The target was a DUF5082 domain-containing protein from Bacillales: MYANSLSEIHSALSSKTSDVNEKINRLEQAKRQIKEEQNACLGEIAKIKNPDLAKSWTGNRAEDFQDARSDAYKAMSTIIHDDYDDYQEKIDGKIMMLNIEKKALSAAGTIAHEADVLLGKGEAVIDQLESKISYLKGWLF

The starting design was a 69-residue minibinder: GLTREEMFEVPPQAAKDAAEVDATAREFEGAMRGLTEDYPDDGEARDGALNSFEAFLRLQRRRDVVTGN

The site ran along the target's helices, with a hydrophobic stretch formed by Ile48, Phe65, Ala72, Met76 and Ile79. Trp57 sat in a loop at one end, and Asp83, Tyr84, Tyr87 and Lys90 lay toward the other. The binder laid its second and third helices along this surface, with its first helix near target Leu27 and Ile34. All structures and effects on binding described here were computed, not measured. Each variant was compared with the baseline, the best design up to that point.

F28V shortened a side chain in binder helix 2 that rested against target Ile48, Phe65, Arg69 and Ala72. What it did to predicted binding was weaken it, and Phe28 stayed. The variant could not be placed reliably on the target, but a small, β-branched valine probably could not fill the ring's space.

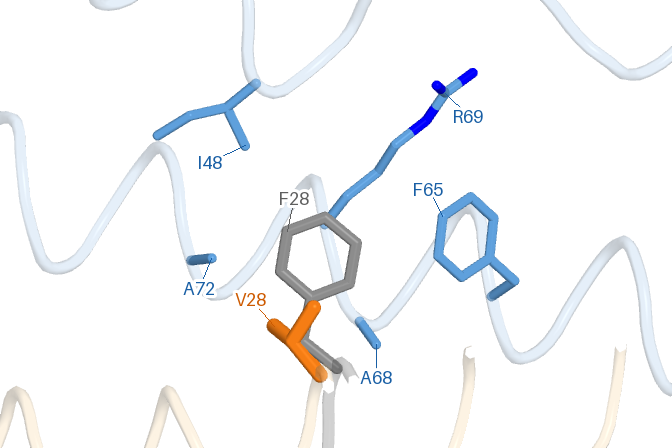
F28V with target Ile48, Phe65, Ala68, Arg69 and Ala72, showing the old side chain in gray, the new one in orange and target residues in blue. Throughout, dashed lines are the polar contacts of just the one model drawn; the description keeps to bonds found in a majority of the models.

E9R reversed the charge of a helix 1 glutamate that only grazed target Tyr87. Benchmarked against the baseline, it ranked about equally for predicted binding and was not kept. Arginine likewise just brushed Tyr87, suggesting a position too peripheral for charge to matter much.

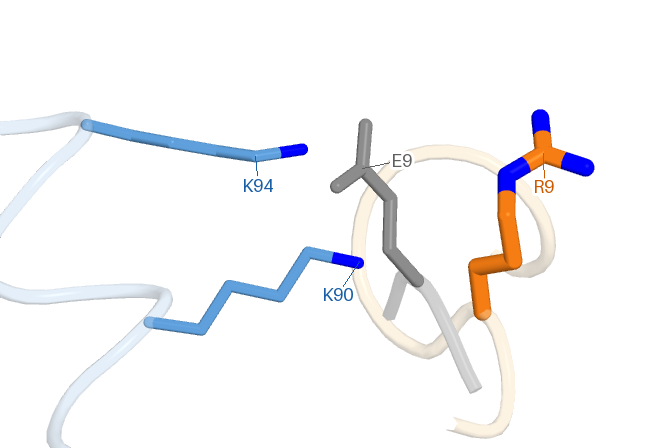
E9R with target Lys90 and Lys94.

V21L enlarged a helix 2 valine that touched target Ala75, Met76 and Ile79. With this edit applied, computed binding went up, and the variant became the baseline. Leu21 kept Met76 and Ile79 but left Ala75. Leucine may have fitted those hydrophobic side chains better, and it generally suits a helix better than valine. Binder Glu27 also no longer sat near the like-charged target Asp71, which may have helped.

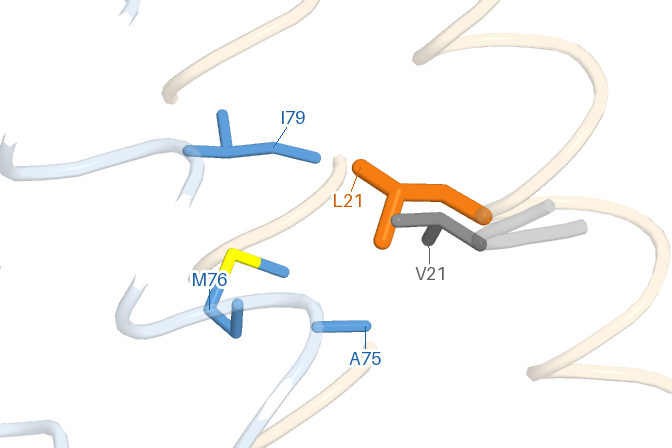
V21L with target Ala75, Met76 and Ile79.

L2Y changed a leucine in the binder's N-terminal loop that, in this baseline, scarcely reached target Lys23. Its effect was to leave predicted binding about as it was, so Leu2 remained. Tyr2 lay against Lys23 and hydrogen-bonded to it, and its backbone bonded to target Arg26. Such bonds at a flexible terminus may gain little over bonds to water.

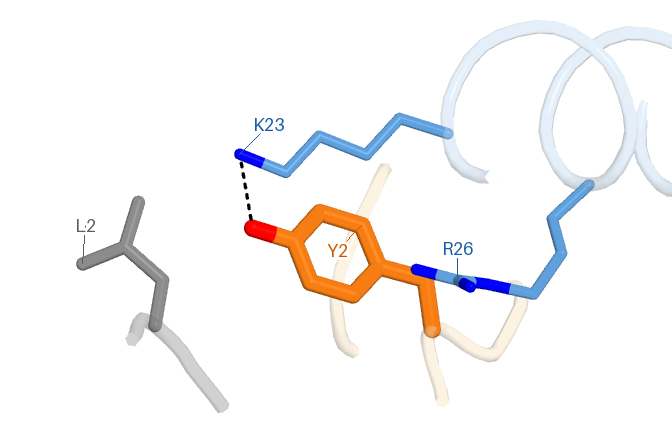
L2Y with target Lys23 and Arg26, the old binder superimposed on the new pose.

F28M put a flexible chain in place of the ring lying against target Ile48, Phe65, Arg69 and Ala72. Against the baseline, this variant ranked lower for predicted binding and was dropped. Met28 touched Ala68, Arg69 and Ala72 but lost Ile48 and Phe65. Taken with the valine result, this suggested that the position needed the bulk and flat shape of a ring as well as hydrophobicity.

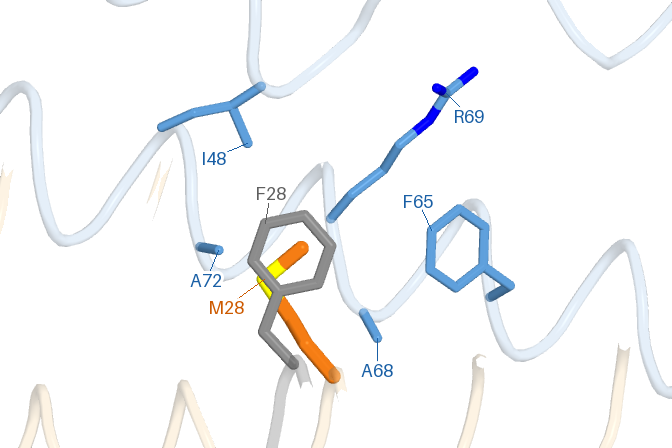
F28M with target Ile48, Phe65, Ala68, Arg69 and Ala72.

L59P replaced a helix 3 leucine nestled among target Cys41, Glu44, Ile45, Ile48 and Met76. Once it was applied, modelled binding fell sharply, and Leu59 was retained. No trustworthy pose emerged. Proline lacks the amide hydrogen a helix relies on, so it probably distorted helix 3 while also removing a well-packed side chain.

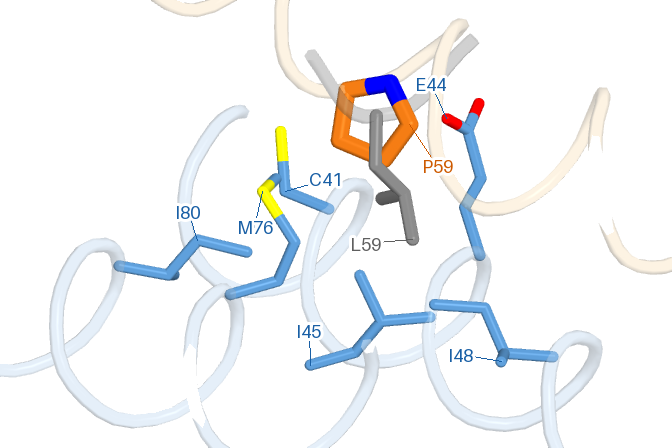
L59P with target Cys41, Glu44, Ile45, Ile48, Met76 and Ile80.

N51E added a charge at a helix 3 position with no persistent target contact. It left predicted binding essentially unchanged and was set aside. Glu51 found no steady partner either, which probably explained the indifference.

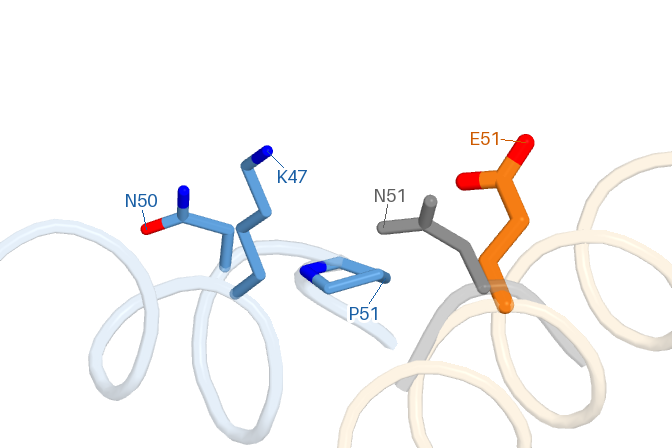
N51E with target Lys47, Asn50 and Pro51.

R63H exchanged a helix 3 arginine that touched target Ile79 and formed a salt bridge with Asp83. The variant ranked above the baseline for predicted binding and was carried forward. His63 gave up both contacts, settling against target Tyr84 and hydrogen-bonding to Tyr87. Elsewhere, binder Asp17 gained a hydrogen bond to Tyr87, and binder Arg62 a salt bridge to target Glu44. The compact ring apparently suited the tyrosines well enough, together with these shifts, to outweigh the lost ion pair.

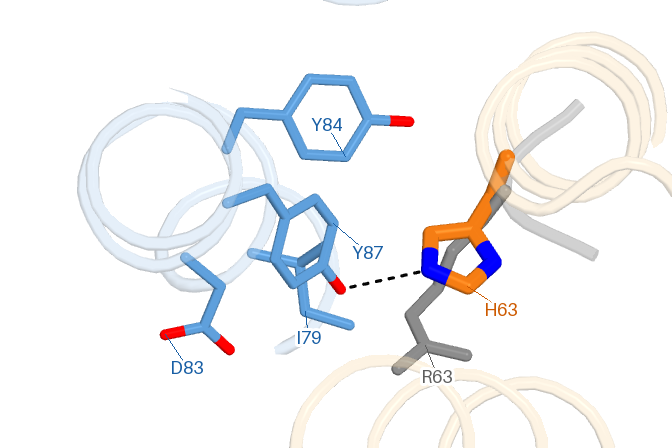
R63H with target Ile79, Asp83, Tyr84 and Tyr87.

Q13K altered a glutamine early in helix 2 that leaned on target Asp83. With lysine in place, computed binding stayed roughly flat, and the baseline stood. Lys13 formed a salt bridge with Asp83 and reached target Tyr87, but the cost of desolvating the charges may have cancelled the benefit.

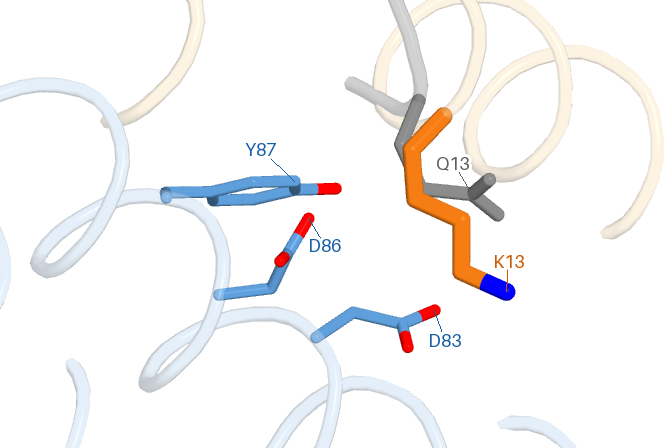
Q13K with target Asp83, Asp86 and Tyr87.

A14K lengthened the neighbouring binder alanine, which sat against target Tyr87. What this did to predicted binding was very little, and it was not adopted. Lys14 left Tyr87 and approached the like-charged target Lys90, while binder Asp17 lost its hydrogen bond to Tyr87. New packing by binder Phe28 and His63 may have compensated, though the contacts did not clearly explain the tie.

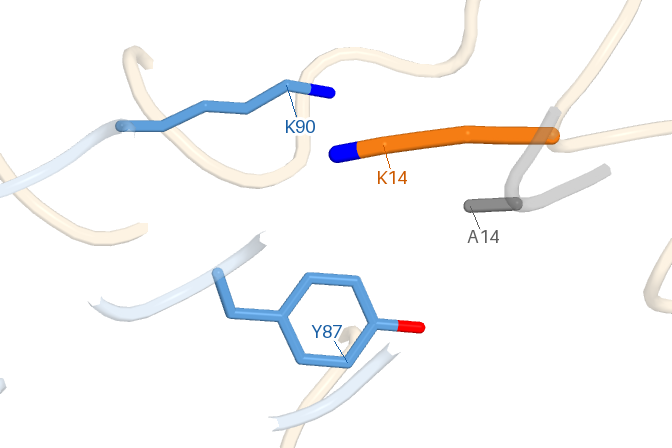
A14K with target Tyr87 and Lys90, the old binder superimposed on the new pose.

S52D replaced a helix 3 serine that hydrogen-bonded to the backbone of target Ile48. Compared with the baseline, it ranked about level for predicted binding, so Ser52 stayed. Asp52 touched Ile48 and formed a salt bridge with target Arg69, seemingly trading one polar interaction for another of similar worth.

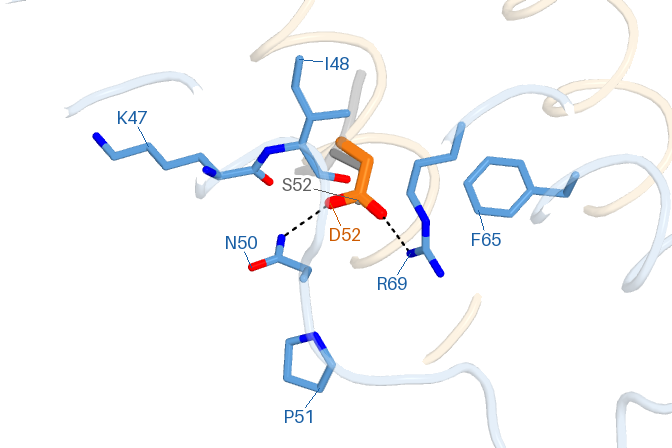
S52D with target Lys47, Ile48, Asn50, Pro51, Phe65 and Arg69.

P11S changed a proline in the loop between binder helices 1 and 2, where it contacted target Tyr87 and Lys90. When it was applied, predicted binding rose substantially, making this the new baseline. Ser11 kept the same partners. Farther off, the backbone of binder Gly1 gained hydrogen bonds to target Arg26 and Gln29, and binder Leu2 met target Leu27, while binder Phe28 and Val66 lost touch with target Ile48 and Tyr87, respectively. Releasing proline's backbone constraint may have let the N-terminal segment settle better, since the local contacts did not account for so large a gain.

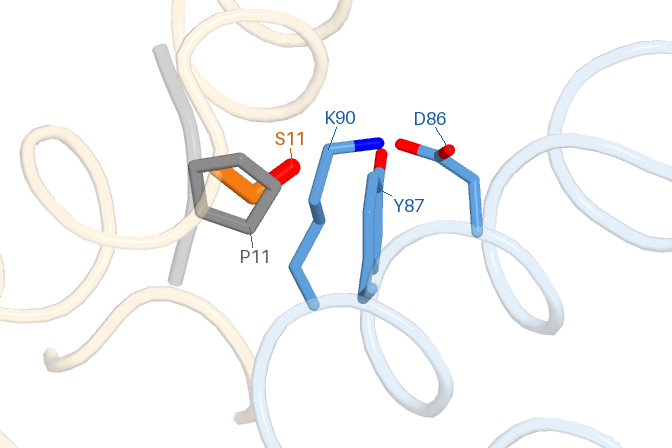
P11S with target Asp86, Tyr87 and Lys90.

F28Y added a hydroxyl to the binder ring, which now lay against target Phe65, Arg69 and Ala72. The edit left modelled binding much as it was and was not carried forward. Tyr28 preserved those contacts and added target Ala68, consistent with an aromatic ring being what valine and methionine had lacked.

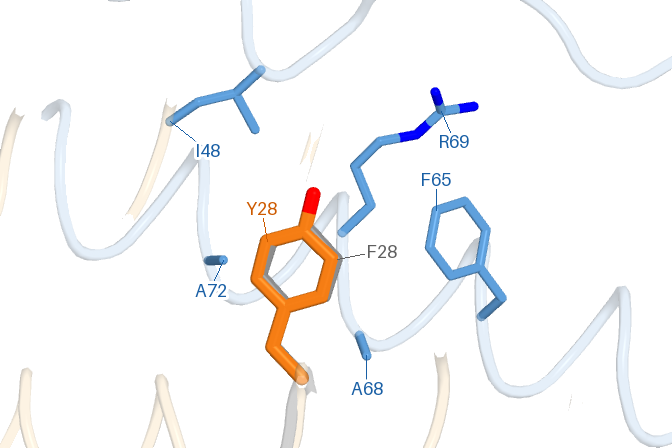
F28Y with target Ile48, Phe65, Ala68, Arg69 and Ala72.

Y39V trimmed a tyrosine in the loop after binder helix 2 that touched target Trp57. Set beside the baseline, the variant ranked about the same for predicted binding, and Tyr39 remained. Val39 still reached Trp57, although binder Asp42 lost its hydrogen bond to that residue. This contact apparently did not require a ring.

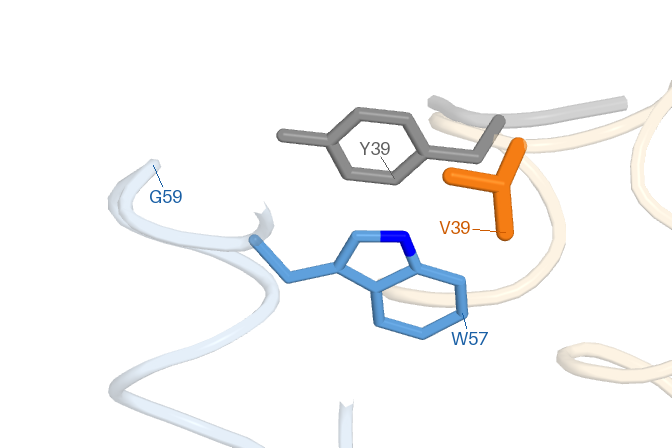
Y39V with target Trp57 and Gly59.

G34E gave a side chain to a helix 2 glycine in marginal contact with target Arg61. With the edit made, computed binding held about steady, and the baseline was unchanged. Glu34 lay along Arg61 but also near the negative target Asp64, and binder Asp42 again lost its bond to Trp57, so gains and losses may have balanced.

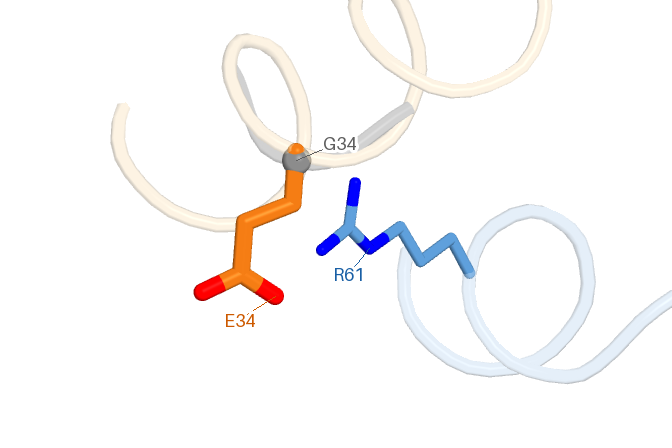
G34E with target Arg61.

E27K reversed a helix 2 charge that only skimmed target Ala68. It did little to predicted binding and was left out. Lys27 made equally slight contact, probably lying too far toward the rim to matter.

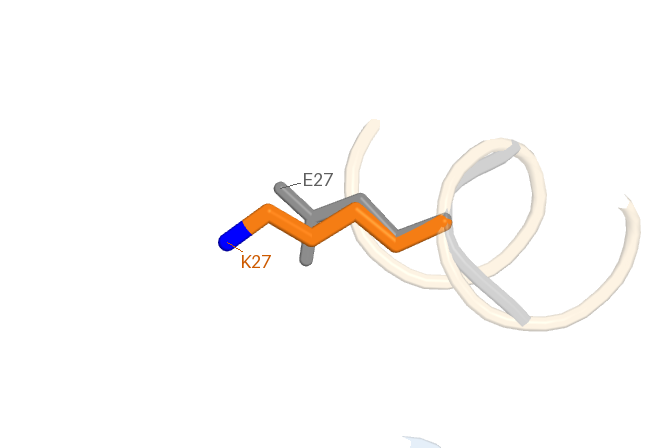
E27K, with no target residue near enough to be drawn.

A45P replaced an alanine near the start of helix 3 that rested on target Trp57. Benchmarked against the baseline, it ranked about equally for predicted binding and was not retained. Pro45 touched target Ser56 as well as Trp57, and binder Arg46 also reached Trp57. A helix's first turn does not need its amide hydrogens for helical bonds, which probably explained why proline was tolerated here and not at position 59.

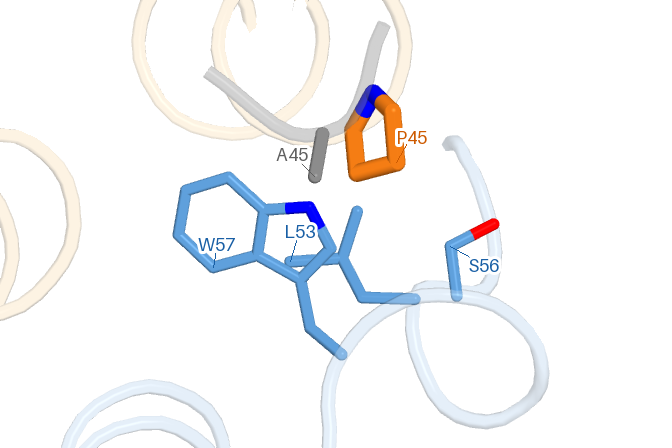
A45P with target Leu53, Ser56 and Trp57.

The best design was P11S+V21L+R63H, which had a confidently modelled interface and ranked far above the start for predicted binding: GLTREEMFEVSPQAAKDAAELDATAREFEGAMRGLTEDYPDDGEARDGALNSFEAFLRLQRRHDVVTGN

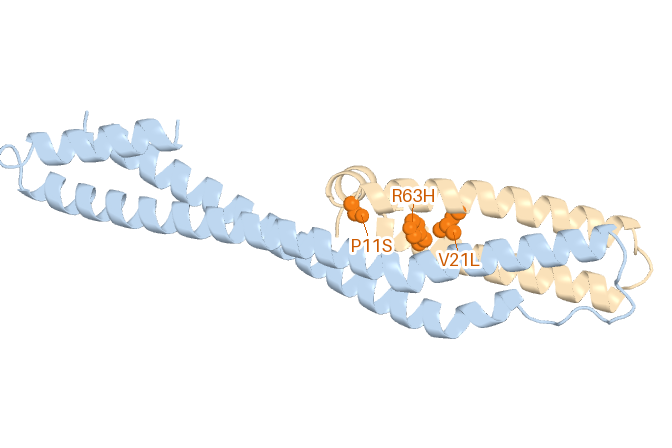
The whole final complex, with the target in pale blue, the binder in pale orange and the side chains that differ from the start as orange spheres.

For this target, the predictions favored a hydrophobic binder face on intact helices. That meant an aromatic ring at position 28 against target Phe65, Arg69 and Ala72, leucine at 59 among target Cys41, Ile45, Ile48 and Met76, and leucine over valine at 21 beside target Met76 and Ile79. Near the target's Tyr84 and Tyr87 they preferred histidine to arginine at binder position 63, and in the loop facing target Tyr87 and Lys90 they strongly preferred serine to proline at 11. They disfavored replacing the ring at 28 with valine or methionine, and especially placing proline at 59, well inside helix 3. Adding or reversing charges around the rim brought no clear predicted gain, even where a new salt bridge formed.